Researcher: The starting design is an 80-residue minibinder against uridine kinase from Erysipelotrichales.

Target sequence: MFISTSFYFYTCEKSNCCRRIKMTIEQLITKLQEKDRFILAIDGMCGSGKSTLALELAHIFNAHVFCMDDFFLPQELRTLERYHMPGGNVHYERFLETVLKPLSEYKTIHYQPFDCTKMKLISDIQEIPYTPYNIIEGSYALRPELVPYYTDIIVLKITQQQQIERLTNRNPEKVSTFIEQWIPLENQYFEYYNIYETYPVITL

Starting binder: MRLRADLQYLENGDKVITIALYDDEKGSNKLVAVIVFSDGKWRVAFGAVPLSDKVREALEEFVKDILEGKFKDKSEVKEV

Predicted starting complex, target first:
Amino acid sequence: MFISTSFYFYTCEKSNCCRRIKMTIEQLITKLQEKDRFILAIDGMCGSGKSTLALELAHIFNAHVFCMDDFFLPQELRTLERYHMPGGNVHYERFLETVLKPLSEYKTIHYQPFDCTKMKLISDIQEIPYTPYNIIEGSYALRPELVPYYTDIIVLKITQQQQIERLTNRNPEKVSTFIEQWIPLENQYFEYYNIYETYPVITL
Amino acid sequence: MRLRADLQYLENGDKVITIALYDDEKGSNKLVAVIVFSDGKWRVAFGAVPLSDKVREALEEFVKDILEGKFKDKSEVKEV
Repeated sequence: MFISTSFYFYTCEKSNCCRRIKMTIEQLITKLQEKDRFILAIDGMCGSGKSTLALELAHIFNAHVFCMDDFFLPQELRTLERYHMPGGNVHYERFLETVLKPLSEYKTIHYQPFDCTKMKLISDIQEIPYTPYNIIEGSYALRPELVPYYTDIIVLKITQQQQIERLTNRNPEKVSTFIEQWIPLENQYFEYYNIYETYPVITL
Repeated sequence: MRLRADLQYLENGDKVITIALYDDEKGSNKLVAVIVFSDGKWRVAFGAVPLSDKVREALEEFVKDILEGKFKDKSEVKEV
């Protein structure tokens, strides 16, 4: 078997720096600049600044950005069992097969976003040629099935007060939906998988 | 402390093994590794949680045993 462990996310000589380690954007950029290839996952709750950071890094590295929001679970797959699963409202199976596995094999991505307004896949498939620098951003990106395909992982963390303020400013008409539906589901996922304790954290 | 590995299958037939570290005195567990078997290959990711050398060595040994096919059931436990 050729495939081996390609990375460790834990345990350096500086173990006091690994546990819920606060990392700066500057430190992240320095680390990534030493690589000729990366698949960076940026997880965080809604309102944490994932999209903004992803775009800034994409500009610096000329990286492609793939959004978990493009892989929302289609309605026909939304059983009660799936709905109660931490991170289950994302179609992580399709993301794995159509994005992460091809990236790990240096292949072209056949990208087809899910349109939540129409509740179906967008009919046009985008052909995205392989490039060495790739960023995945979105809540639920760290479902266990996906994690071994990333080369680098960070998590954005904000306080609940900051989150509510940002969501209110961005989409005041949708804040009740975030509070009542999406934030509780995200909290369940982050708690269940111990995301903030397992992966490097950036506080913006 | 104990390491527990749990197997699940994805819809495409891929196998996923998650490994958690259980601390019975604190009543806590933490995900410390994930193994994915796909297309005749495997990938392993380890968490960022600081581990003592004893736990880390047990975890690496546990992963090695799993990769060598010594996983018997839907779950397996290794004492640390």

How does it sit?

Modeller: Its strands lie across the target's Pro144, Glu145 and Pro148, with polar contacts toward Glu97 and Lys101 and further contacts along the target's N-terminal stretch and near its C-terminus. All structures and binding outcomes here are computed, not measured. Each round is compared with the parent sequence, the best design up to that point.

Researcher: The binder's loop residue Gly47 just grazes target Phe9 and Thr198. Does Gly47 to Tyr make the binder stick better?

Modeller: No, predicted binding is worse, so glycine stays. The variant has no reliable placement on the target. The loop may need glycine's small size or backbone freedom.

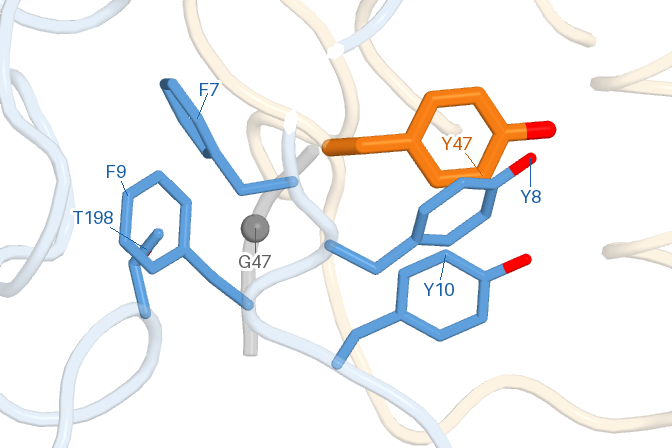
Gly47 to Tyr, overlaid on the parent's pose, with the old residue gray, the new one orange, and target Phe7 through Tyr10 and Thr198 blue. Only one of the repeated predictions is pictured each time, with dashes for its possible hydrogen bonds; the text goes by what most predictions agree on, which may be fewer bonds.

Researcher: Val16, on the binder's second strand, rests against target Glu145. Is binding up, down or flat after Val16 to Asn?

Modeller: Down, in the prediction, and no dependable bound arrangement emerges. A polar amide probably substitutes poorly for valine against the carbon portion of that glutamate.

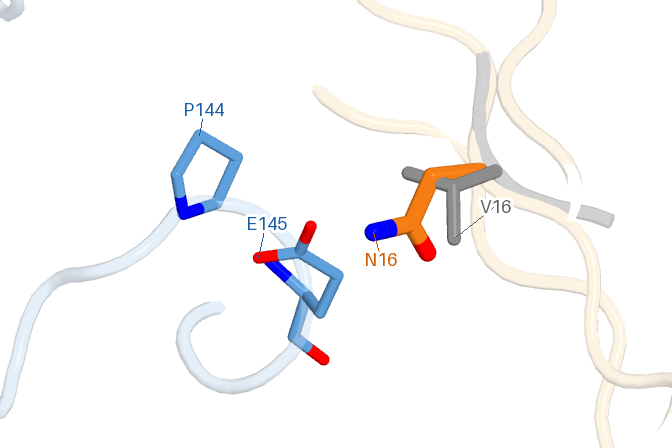
Val16 to Asn, overlaid on the parent's pose beside target Pro144 and Glu145.

Researcher: Arg43, on the binder's fourth strand, touches target Ile3, Pro148 and Tyr149 and hydrogen-bonds to Ser104. Is Arg43 to Trp good or bad for binding?

Modeller: Bad, as modelled, and the binder's position becomes uncertain. A rigid ring presumably cannot reproduce arginine's flexible stem and polar tip.

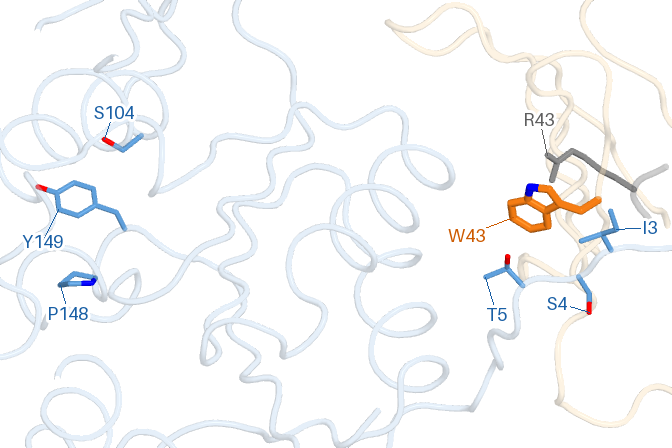
Arg43 to Trp, with target residues including Ile3, Ser104, Pro148 and Tyr149.

Researcher: Back at the binder's contact with target Glu145, what happens with Val16 to Tyr?

Modeller: Binding is expected to go down, so the starting design remains the parent sequence. There is no trustworthy complex to inspect, but the aromatic ring may be too bulky here.

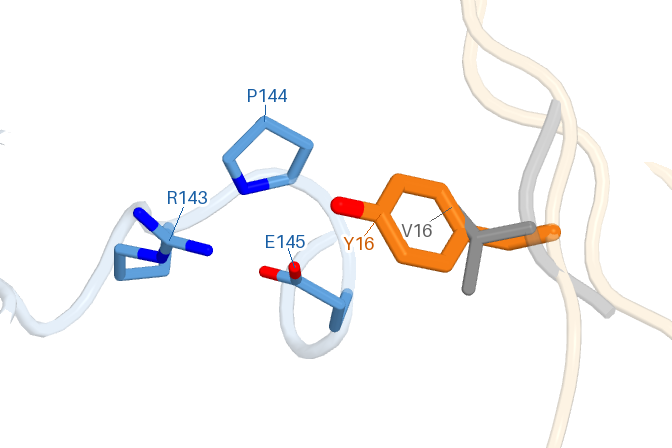
Val16 to Tyr, overlaid on the parent's pose near target Arg143, Pro144 and Glu145.

Researcher: Asn29, on the binder's third strand, makes a backbone hydrogen bond to target Asn194. What is the expected outcome of Asn29 to Arg?

Modeller: Greatly improved predicted binding, and the change enters the parent sequence. Arginine hydrogen-bonds to target Asn194 and the backbone of Tyr192. Binder Leu31 gains backbone hydrogen bonds to target Asn194 and Thr198, and binder Val16 now meets target Pro144. The longer side chain probably anchors this strand and helps its neighbours settle.

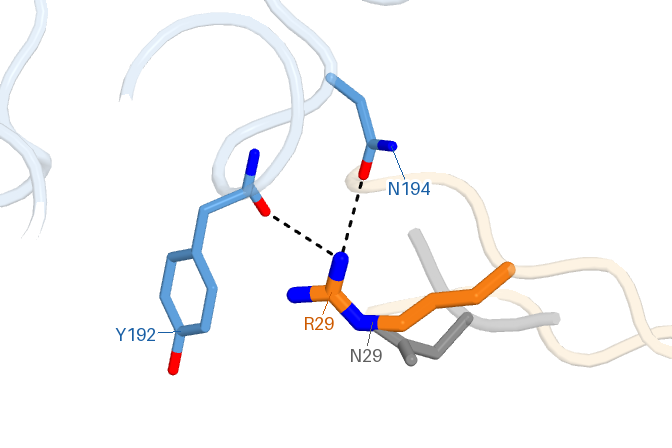
Asn29 to Arg beside target Tyr192 and Asn194.

Researcher: Asp14, on the binder's second strand, forms a salt bridge with target Lys101 but lies near the similarly charged Glu97. Does binding get worse or better with Asp14 to Tyr?

Modeller: Worse, by the prediction. Tyrosine contacts target Leu96, Glu97 and Lys101 and hydrogen-bonds to Glu97, while binder Asp39 picks up a salt bridge to Lys101. However, the original salt bridge goes, as do the links from binder Asn12, Val16 and Leu31 to target Glu97, Pro144 and Asn194, respectively. Those losses seem to outweigh the gains.

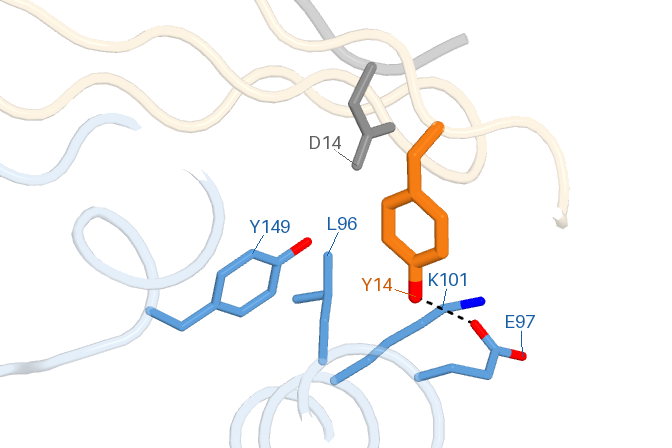
Asp14 to Tyr among target Leu96, Glu97, Lys101 and Tyr149.

Researcher: Phe46, on the binder's fourth strand, currently leans on target Tyr8. Does Phe46 to Leu make the binder stick better?

Modeller: No, computed binding is far worse. Leucine meets target Phe7 and Phe9, and binder Lys41 and Trp42 make new contacts near the target's N-terminus. That stretch appears to rearrange, but the contacts do not explain so large a drop.

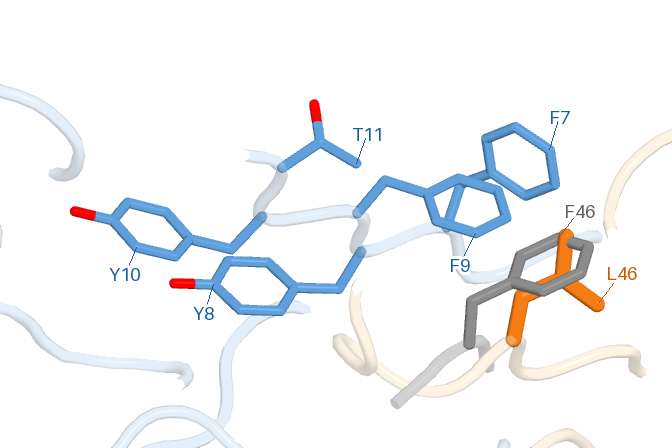
Phe46 to Leu alongside target Phe7 through Thr11.

Researcher: Binder Val16 now touches both Pro144 and Glu145 of the target. Up, down or flat after Val16 to Leu?

Modeller: Predicted binding is up, and Leu16 is carried forward. It touches the same target residues. Its extra carbon probably fills the space more snugly, without asparagine's polarity or tyrosine's bulk.

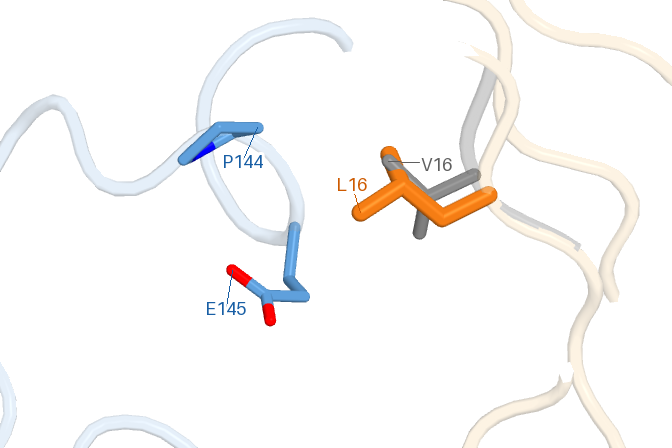
Val16 to Leu beside target Pro144 and Glu145.

Researcher: Trp42, on the binder's fourth strand, pairs backbone to backbone with target Met1 and Ile3 and rests on Phe2. Is Trp42 to Ala good or bad?

Modeller: Bad for modelled binding. Alanine pairs with the backbone of target Thr5 instead, and binder Leu31 loses its hydrogen bond to target Thr198. The large ring may help hold the target's N-terminal stretch in a favorable alignment.

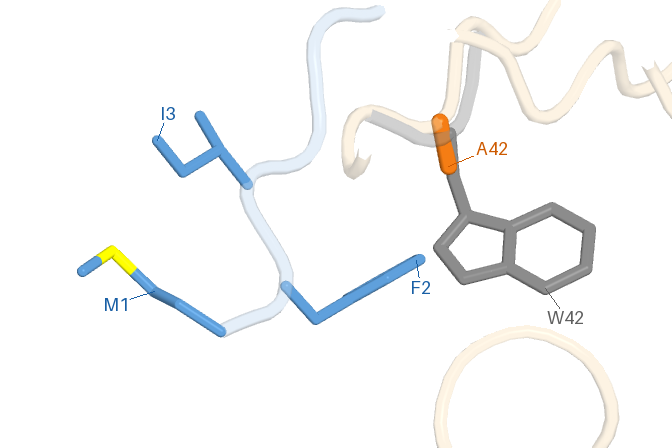
Trp42 to Ala with target Met1, Phe2 and Ile3.

Researcher: Ala20, on the binder's second strand, has no consistent contact with the target. What happens with Ala20 to Phe?

Modeller: Binding is predicted to rise, and Phe20 joins the parent sequence. The ring only brushes target Tyr192 and Asn194. It might fill a gap or support the neighbouring binder strand, but such light contact leaves the reason unclear.

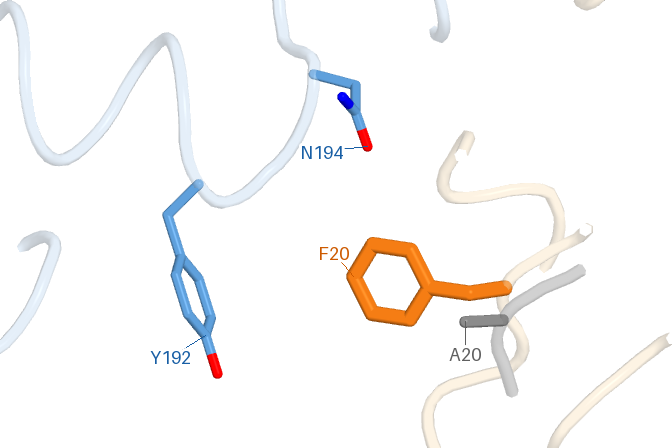
Ala20 to Phe near target Tyr192 and Asn194.

Researcher: Binder Arg29 hydrogen-bonds to the backbone of target Tyr192 and, through its own backbone, to Asn194. What should we expect from Arg29 to Ala?

Modeller: Diminished binding, as computed, so arginine stays. Alanine keeps only a glancing contact with target Asn194, and binder Ala48 loses touch with target Pro200. Since asparagine also ranks below arginine, the reach to that Tyr192 backbone probably matters.

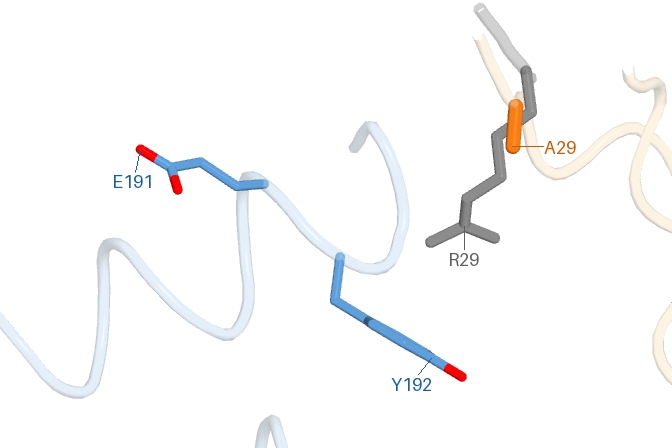
Arg29 to Ala near target Glu191 and Tyr192.

Researcher: Ala45, on the binder's fourth strand, nestles against target Val147 and Pro148. Is binding worse or better with Ala45 to Trp?

Modeller: Much worse, according to the prediction. Tryptophan keeps those partners and adds target Thr198 and Tyr199, and binder Arg43 gains a hydrogen bond to target Ser104. Yet binder Leu31 loses its backbone bonds to target Asn194 and Thr198. The ring likely wedges that part of the interface apart.

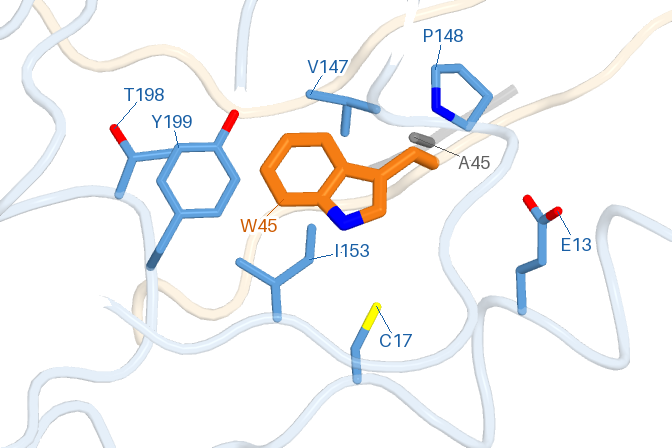
Ala45 to Trp among target residues including Val147, Pro148, Thr198 and Tyr199.

Researcher: Lys41, on the same binder strand, lies against target Ser4. Does Lys41 to Glu tighten binding?

Modeller: No, predicted binding stays roughly where it was, and lysine is kept. Glutamate retains the Ser4 contact and adds a hydrogen bond to it, while binder Trp42 gains contacts with target Met1 and Phe2. The sign of the charge seems unimportant here.

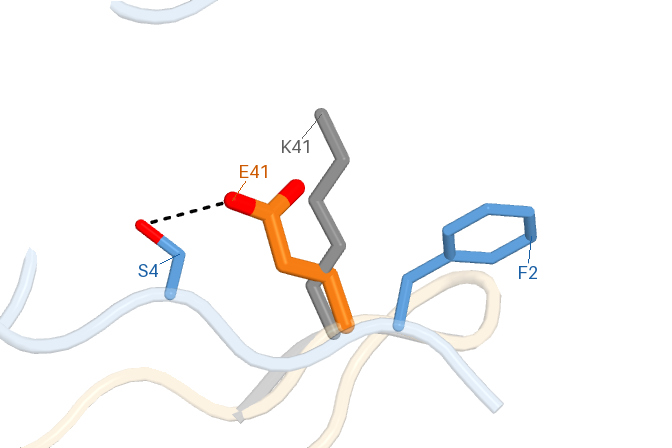
Lys41 to Glu beside target Phe2 and Ser4.

Researcher: Binder Leu16 covers target Pro144 and Glu145. Up, down or flat after Leu16 to Arg?

Modeller: Sharply down, as modelled, with no convincing docked position. Although the nearby glutamate offers an opposite charge, the variants together suggest that this site prefers a medium-sized, nonpolar side chain.

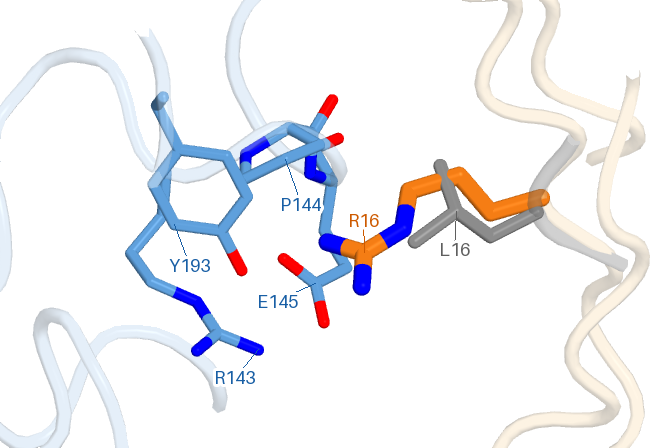
Leu16 to Arg, overlaid on the parent's pose near target Arg143, Pro144, Glu145 and Tyr193.

Researcher: In the current parent sequence, binder Phe46 sits against target Phe7. Is Phe46 to Ile good or bad?

Modeller: Neither, in the prediction, so phenylalanine remains. Isoleucine contacts target Tyr8, and an aromatic ring appears dispensable. The contacts do not reveal why leucine fares so differently, though isoleucine generally suits strands better and the two changes are made in different parent sequences.

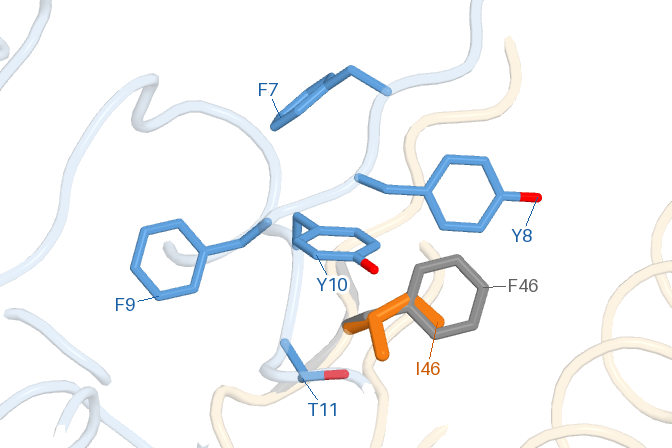
Phe46 to Ile alongside target Phe7 through Thr11.

Researcher: Ser38, on the binder's third strand, hydrogen-bonds to target Lys101. What happens with Ser38 to Glu?

Modeller: Computed binding falls steeply. Glutamate touches Lys101 without that hydrogen bond and comes close to target Glu105, while binder Arg43 loses its hydrogen bond to target Tyr149. Repulsion between the glutamates and the lost bonds are plausible causes.

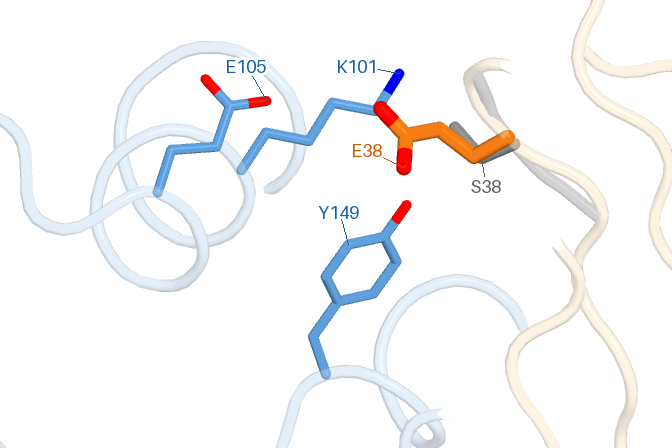
Ser38 to Glu with target Lys101, Glu105 and Tyr149.

Researcher: Which design comes out best overall?

Modeller: The one combining Val16 to Leu, Ala20 to Phe and Asn29 to Arg. Its predicted binding is far better than the starting design's, and its interface is modelled with confidence.

Its sequence: MRLRADLQYLENGDKLITIFLYDDEKGSRKLVAVIVFSDGKWRVAFGAVPLSDKVREALEEFVKDILEGKFKDKSEVKEV

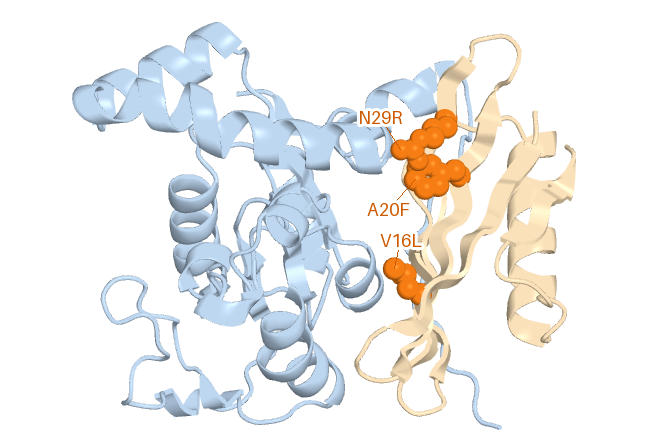
The whole final complex, with the target pale blue, the binder pale orange and the side chains that differ from the start as orange spheres.

Researcher: What does this target want from a binder?

Modeller: The predictions favor a closely fitting, largely nonpolar surface over target Pro144, Glu145, Val147 and Pro148. On the binder, that means leucine at 16, small alanine at 45, and support from Val34 and Val36. Near target Tyr192 and Asn194, they favor a long hydrogen-bond donor at binder position 29, phenylalanine at 20, and intact backbone bonds from Leu31.

Toward target Lys101, they favor the binder's short polar Asp14 and Ser38. Along the binder's fourth strand and the following loop, they favor keeping Trp42, Arg43 and Gly47, with phenylalanine or isoleucine at 46 and either lysine or glutamate at 41. The binder changes they disfavor include polar, charged or aromatic side chains at 16, large rings at 14, 43, 45 or 47, trimming 29 or 42 to alanine, leucine at 46, and glutamate at 38, close to the target's Glu105.